Client: The target is a peptidyl-prolyl cis-trans isomerase from Pseudomonadota, with this sequence: MRRRSLLLLLALLAPLAASAQDRVQQFTIIDDRVGDGFVALEGMHAAVTYTGWVYDADAPDHKGRQFDASMDPDNPFVFRIGTRRVIRGWNMGLPGMRIGGKRTLLLPPEDAYGAEGAPPMIPPYASLIFEIELHGLEQR
The starting binder is a nanobody: QVQLQESGGGLVQPGGSLRLSCAASGDVDSIIVMGWYRQSPGKQRELVATIRFGDNKYHVYSVKGRFTISRENAKNAWYLQMNSLKPEDTGVYYCHALDYDRENSWGQGTQVTVSS

Structure prediction before any mutation:
């Protein structure tokens, strides 16, 4: 009587490296500090300092490569809230800030540079983290 | 929709200078990234220089110190000043824009030829 060979199928599951490139799933505002001053509204010119990183799930605080900074409060970056000359996430993230406040913004690619990125510093489909501090507001 | 038109290309001797211009028309108030790319014969199109919002400029290593990107928002234009030109800078130069809706626009290109 011949042995039935039980073929043990050892499926070597190579981990499908979840190419869940960890990304920001949705636009997120974190108020690191709520300011005492006037509130930022659409149409105002906001004077800010900021730092920007590419999101990296494996990095401390998910802050990967720093791609930008403007940190001199005596020479801040000024933009009109609602301008189409900045990325969407800034127009979404600045309203409701008060002067003296600080926010962390988590941006999915659709609220940043999207599929193309901004090579070489910002890769295709990159999520971004910004820390933004509001120093001043002017109405036009 | 943004339309782009390059100008300023031409033939120049090694060590010479050229200034490329990119004029934007259409929905120009939506541009968030401005750029210059080039394509040398037999090679893929490569980045040369960019400006992001916040006046953040980048130049690739091979042109750093020789080329300067700049912009003139009042004219909806950006430029590439090219100094100390080398034969390896020969190629078709394209201006590029990324807009607020993350749509890309390209010019038709301008030829730059660096030869004796």
């Amino acid at each position: 009587m011949r042995r039935r060979s039980l073929l043990l199928l050892l499926a070597l599951l190579a981990p499908l490296a979840a190419s869940a490139q960890d990304r920001v799933q949705q636009f997120t505002i974190i108020d690191d500090r709520v300011g005492d001053g006037f509130v930022a509204l659409e149409g105002m010119h906001a004077a800010v300092t900021y730092t920007g990183w590419v999101y990296d799930a494996d990095a401390p605080d998910h802050k990967g490569r720093q791609f930008d900074a403007s940190m001199d409060p005596d020479n801040p970056f000024v933009f009109r809230i609602g301008t189409r000359r900045v990325i969407r996430g800034w127009n979404m993230g600045l309203p409701g800030m008060r002067i003296g406040g600080k926010r962390t913004l988590l941006l999915p690619p659709e609220d940043a540079y999207g599929a193309e990125g901004a090579p070489p510093m910002i890769p295709p489909y990159a999520s971004l983290i910004f820390e933004i501090e509001l120093h001043g507001l002017e109405q036009r | 929709q943004v339309q782009l038109q390059e100008s300023g290309g031409g033939l120049v001797q090694p060590g010479g200078s050229l200034r490329l211009s990119c004029a934007a028309s259409g929905d120009v108030d939506s541009i968030i990234v401005m750029g210059w790319y080039r394509q040398s014969p037999g090679k893929q199109r490569e980045l040369v220089a960019t400006i992001r919002f916040g006046d953040n400029k980048y130049h690739v290593y091979s042109v750093k110190g020789r080329f300067t990107i700049s912009r003139e928002n009042a004219k909806n234009a950006w430029y590439l000043q090219m100094n100390s030109l080398k034969p390896e800078d020969t190629g078709v130069y394209y201006c590029h824009a990324l807009d607020y809706d993350r749509e890309n626009s390209w010019g038709q290109g301008t030829q730059v030829t660096v030869s004796s």
Where does it sit?

Consultant: Over an aromatic pocket lined by the target's Tyr50, Phe67, Phe77, Trp90 and Tyr113. Around it lie Asp68, a basic stretch with Arg84, Arg85 and Arg88, and a proline-rich loop. The complexes are computer models, and every binding outcome is a prediction from them, not a measurement. Numbering runs sequentially along each chain, without an antibody scheme.

Client: Each step is compared with the reference, the best design so far. The binder's Arg52 forms a salt bridge with the target's Asp68, hydrogen-bonds to the Phe67 backbone and touches Tyr113, Ala118 and Ile122. How does R52F change predicted affinity?

Consultant: Predicted affinity holds steady, so the reference stays. Phe52 loses the polar bonds, keeps most neighbours and reaches the target's Met121. Nonpolar contact may offset the loss.

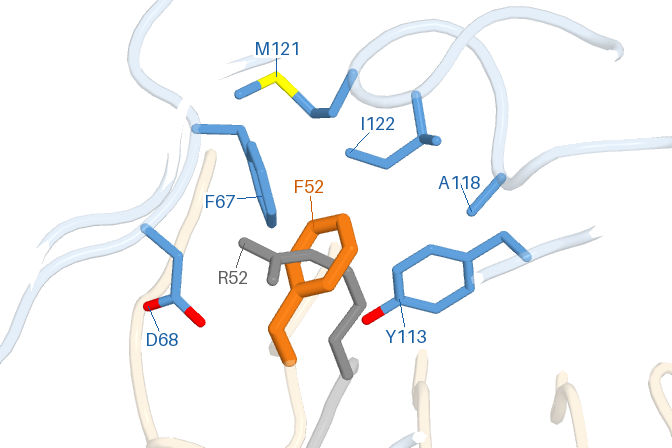
R52F, with the old side chain gray, the new one orange, and target residues including Phe67, Asp68 and Met121 blue. Throughout, dashed lines are the polar contacts of just the one model drawn; the text counts only contacts that most of the models share.

Client: If the binder carried R52L instead, replacing that same salt-bridging arginine, would binding get stronger?

Consultant: Yes, it is predicted to, and R52L enters the reference. Leu52 rests against the target's Phe67 and Met121. Phenylalanine reaches both without benefit, so the smaller leucine may simply fit more comfortably.

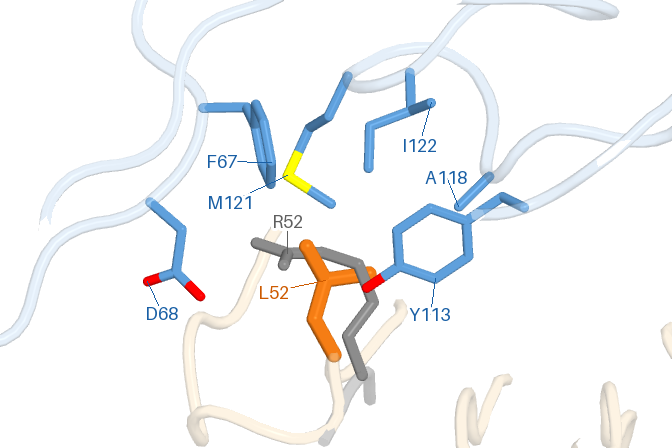
R52L beside the target's Phe67, Asp68 and Met121.

Client: The binder's Ile32 touches the target's Arg85, Val86 and Tyr113. Its Tyr100 lies against the target's Arg84, Val86 and Arg88 and hydrogen-bonds to Asn91. Does I32W with Y100S strengthen or weaken binding?

Consultant: The pair is predicted to weaken it greatly and is dropped. Trp32 trades the target's Arg85 for Ile87 and a hydrogen bond to the Arg84 backbone, while Ser100 only grazes Arg84. The binder's Asp29 also loses its salt bridge to Arg85. Either mutation could be unsettling the hold on this basic stretch.

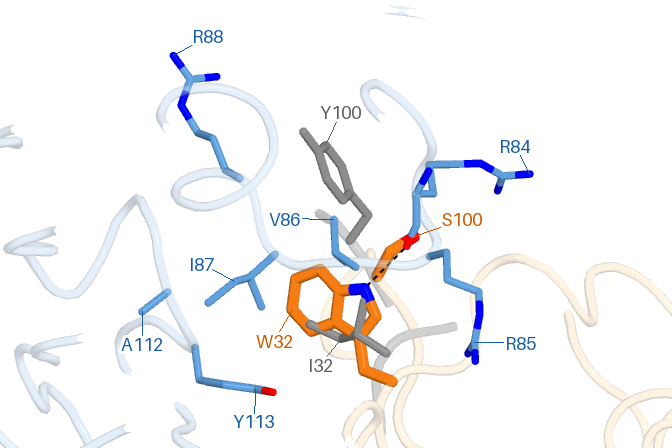
I32W and Y100S with the target's Arg84, Arg85, Val86, Arg88 and Tyr113.

Client: The binder's Phe53 nestles among the target's Phe77, Val86, Ile87, Trp90 and Tyr113. After F53M, does binding go down?

Consultant: Yes, predicted binding goes down, so Phe53 stays. Methionine loses the target's Phe77 and Tyr113, suggesting that a flexible chain fills this aromatic pocket less well than a ring.

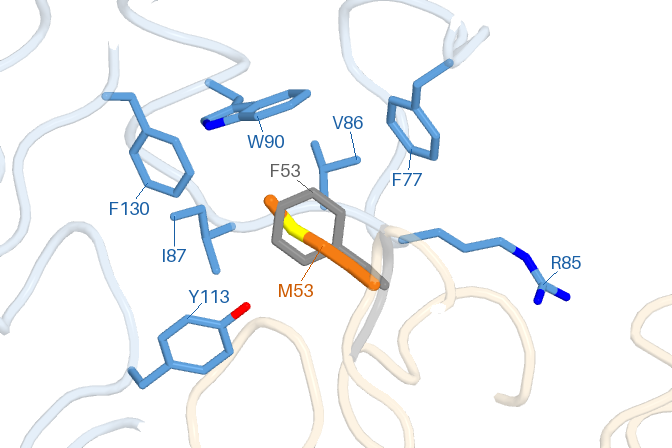
F53M among the target's Phe77, Val86, Trp90 and Tyr113.

Client: Should I prioritize Y100S alone, replacing the tyrosine that lies along the basic stretch?

Consultant: No, deprioritize it; predicted binding falls. Ser100 touches only the target's Arg84, whose salt bridge passes from the binder's Asp101 to its Asp27. Losing the ring's contacts and the hydrogen bond probably explains the fall. The double mutation fares worse, so I32W appears to add harm there.

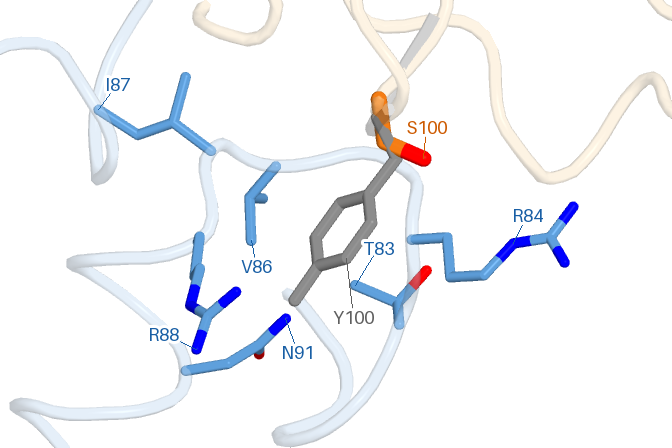
Y100S near the target's Arg84, Val86, Arg88 and Asn91.

Client: The binder's Gly54 scarcely reaches the target's Tyr50, Asp68 and Phe77, and its Tyr58 leans on the target's Pro120 and Met121. Describe the effect of G54V with Y58H.

Consultant: Predicted affinity falls, and neither is kept. Val54 meets the target's Tyr50, Phe77 and Trp90, and His58 retains the tyrosine's partners. The binder's Asn76 loses a hydrogen bond to the target's Arg85. These contacts don't reveal which mutation is responsible.

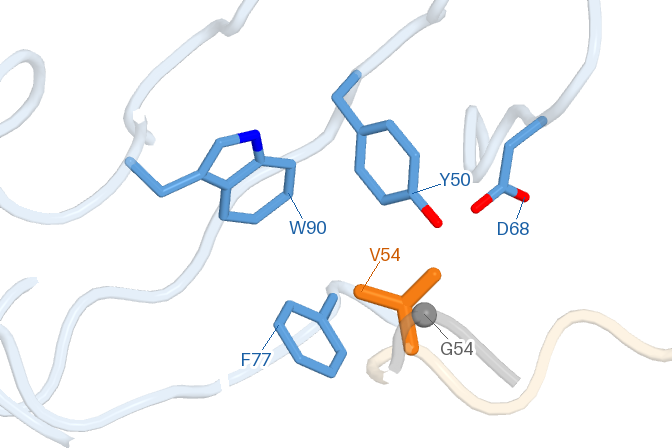
G54V with the target's Tyr50, Asp68, Phe77 and Trp90.

Client: Would binding get stronger with G54W and Y100F, changing that same glycine and the tyrosine bonded to the target's Asn91?

Consultant: No, it is expected to weaken sharply, so the reference stands. Trp54 contacts much of the pocket, but the binder's Phe53 loses the target's Trp90 and Tyr113, and its Leu52 loses Phe67. Phe100 keeps the ring contacts without the hydrogen bond. Tryptophan may crowd out its neighbours, though the missing hydroxyl could also matter.

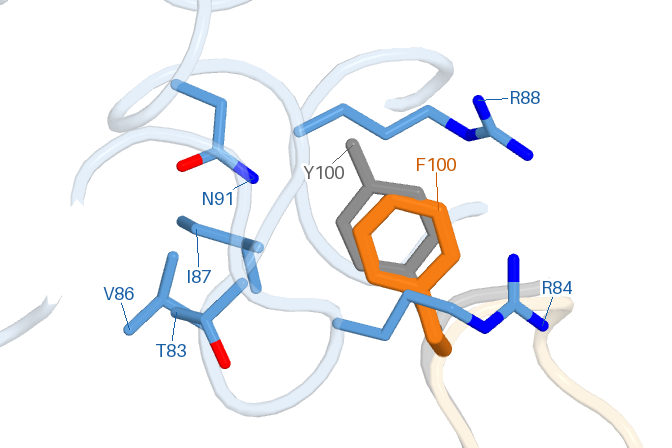
Y100F beside the target's Arg84, Val86, Arg88 and Asn91.

Client: The binder's Asn104 touches and hydrogen-bonds to the target's Glu116. Is N104G predicted to strengthen or weaken binding?

Consultant: It is predicted to strengthen it, and joins R52L in the reference. Gly104 bonds to Glu116 through its backbone. The binder's His96 gains a hydrogen bond to that glutamate, its Arg102 reaches the target's Gly114, and its Asp27 pairs with the target's Arg84. Removing the side chain may let the binder's CDR3 loop settle closer.

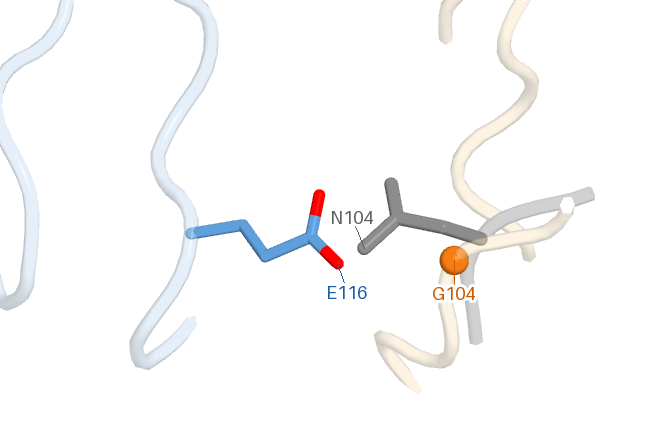
N104G next to the target's Glu116.

Client: The binder's Lys57 has no lasting contact with the target. Does binding drop after K57A?

Consultant: No, predicted binding stays level, and Lys57 is retained. Alanine makes no lasting contact either, which probably explains the indifference.

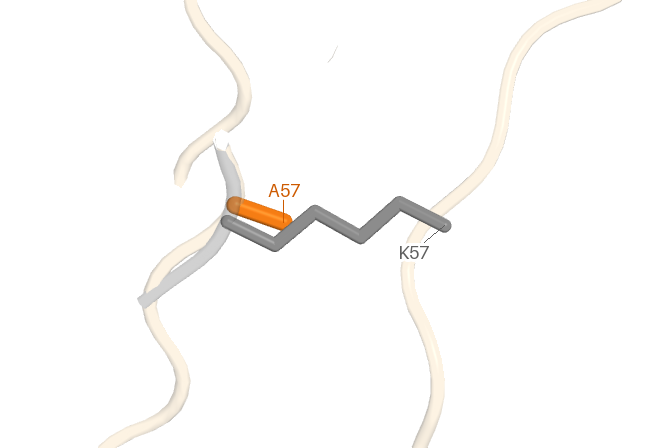
K57A, with no target residue near enough to be drawn.

Client: Should I prioritize Y100K, where the binder's tyrosine spans the target's Arg84, Val86, Arg88 and Asn91?

Consultant: No, leave it out; predicted binding falls steeply. Lys100 keeps only Arg84, placing like charges together, and the binder's Asp101 loses its salt bridge to that arginine. Repulsion probably compounds the loss of tyrosine's contacts.

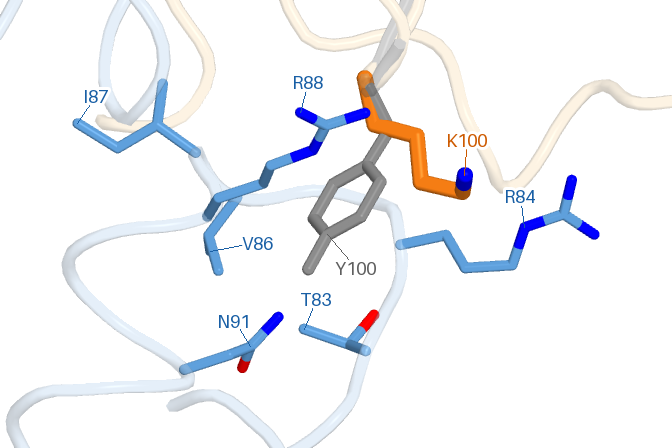
Y100K with the target's Arg84, Val86, Arg88 and Asn91.

Client: The binder's Ser30 also touches the target's Arg84. What does S30R do to affinity?

Consultant: Predicted affinity holds steady, and the reference is unchanged. Arg30 lies against Arg84 despite their like charges, and the binder's Asp101 again loses its salt bridge. Since both are tolerated here, the lost tyrosine contacts likely account for much of the previous result.

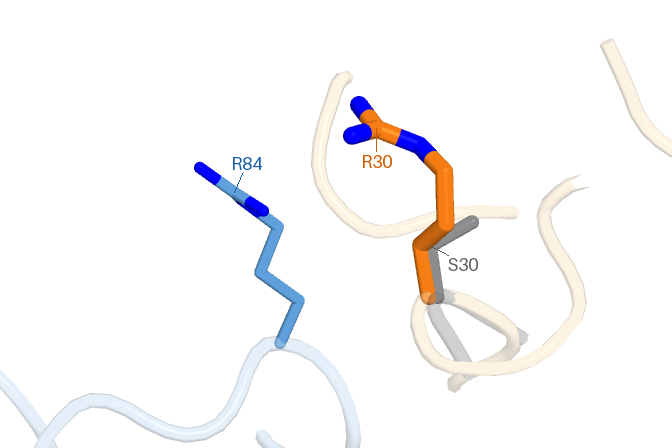
S30R beside the target's Arg84.

Client: The binder's Val28 just brushes the target's Arg85, as its Gly54 does the target's Tyr50, Asp68 and Phe77. Would V28A with G54T make binding stronger?

Consultant: Yes, modelled binding gets stronger, and both enter the reference. Ala28 remains marginal, while Thr54 sits against the target's Tyr50 and hydrogen-bonds to Asp68. A small polar side chain plausibly suits that acidic spot, but no step separates the two mutations.

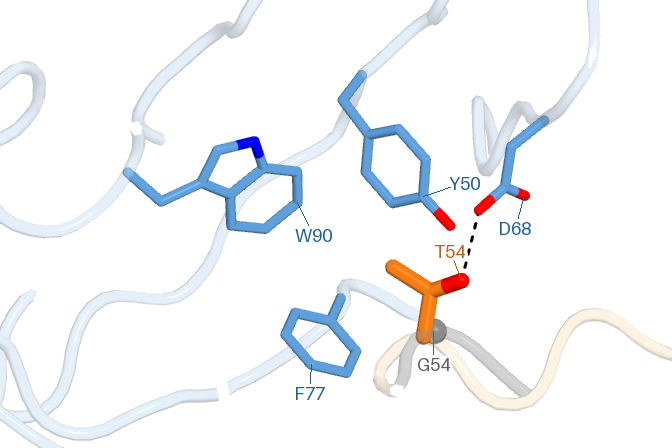
G54T among the target's Tyr50, Asp68, Phe77 and Trp90.

Client: T54L replaces that hydrogen-bonding threonine, and I32Y the isoleucine against the target's Arg85, Val86 and Tyr113. Together, do they strengthen or weaken binding?

Consultant: They are predicted to weaken it and are discarded. Tyr32 adds the target's Ile87 and a hydrogen bond to the Ala112 backbone. Leu54 gains the target's Phe77, Trp90 and Phe130 but forfeits Asp68. The binder's Leu47 and Thr50 also lose contacts with the proline-rich loop. Extra bulk at either position may shift the binder.

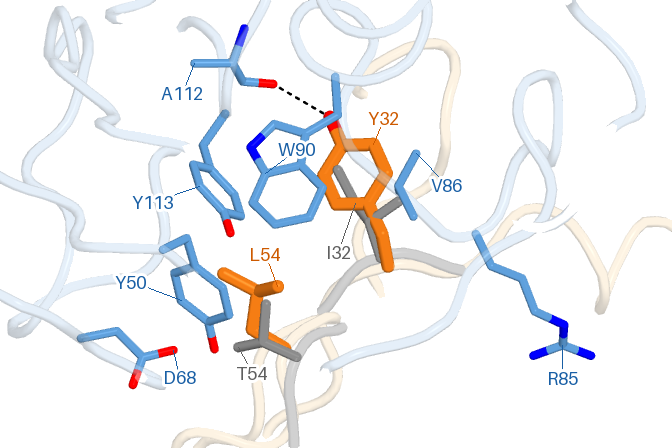
I32Y and T54L with the target's Tyr50, Asp68, Val86, Trp90 and Tyr113.

Client: Does binding go down after F53I, which replaces the binder's ring in the aromatic pocket?

Consultant: Yes, computed binding goes down, and Phe53 is kept. Ile53 loses all the ring's partners and touches only the target's Arg85. As with methionine, being hydrophobic seems insufficient without the ring's shape.

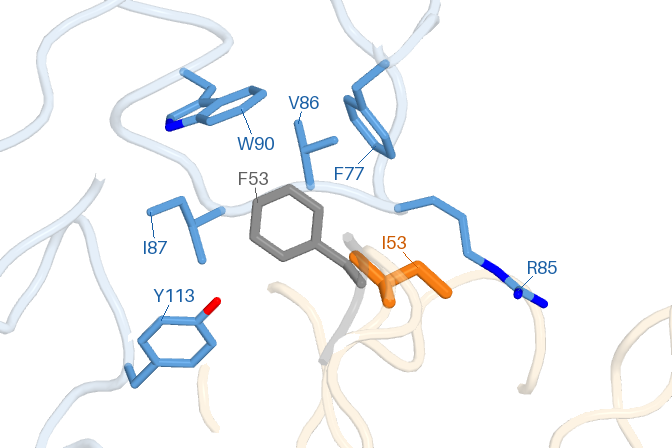
F53I near the target's Phe77, Arg85, Trp90 and Tyr113.

Client: The binder's Thr50 hydrogen-bonds to the backbone of the target's Pro119 and touches Met121. Should I prioritize T50Q?

Consultant: There is no particular reason to; predicted binding is about the same, so Thr50 stays. Gln50 moves to the target's Ala118, and the binder's Leu47 leaves the prolines. Gains elsewhere, including a hydrogen bond from the binder's Ser30 to the target's Arg84, may compensate.

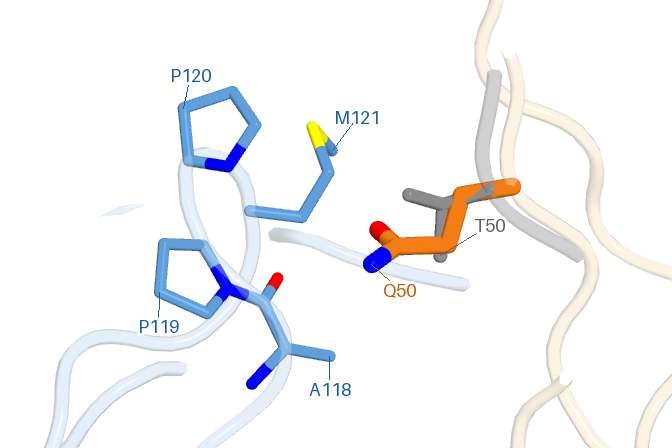
T50Q beside the target's Ala118, Pro119, Pro120 and Met121.

Client: Which design is best overall?

Consultant: The one carrying V28A, R52L, G54T and N104G. It is predicted to bind far better than the starting nanobody, and its interface is modelled with confidence. Its sequence is: QVQLQESGGGLVQPGGSLRLSCAASGDADSIIVMGWYRQSPGKQRELVATILFTDNKYHVYSVKGRFTISRENAKNAWYLQMNSLKPEDTGVYYCHALDYDREGSWGQGTQVTVSS

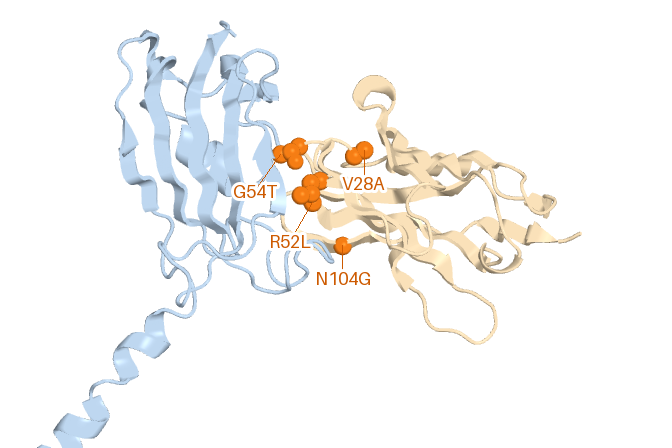
The final complex, with the target pale blue, the binder pale orange and the side chains that differ from the start as orange spheres.

Client: What does this target want from a binder?

Consultant: The predictions favor two aromatic anchors on the binder: Phe53 in the pocket, and Tyr100 along the basic stretch, bonded to the target's Asn91. Around them, the binder's Asp27, Asp29 and Asp101 pair with target arginines, while its Leu47, Thr50 and Tyr58 cover the proline-rich loop.

They also favor leucine at binder position 52, glycine at 104 and keeping isoleucine at 32. Threonine is favored at 54, though only seen together with Ala28. Positions 30, 50 and 57 each tolerate the mutation tried, without gain.

They argue against nonaromatic replacements for either anchor, especially lysine at 100. Designs with larger rings at 32 or hydrophobic side chains at 54 also fare worse, although each carries a second mutation. Filling more of the pocket does not by itself raise predicted affinity.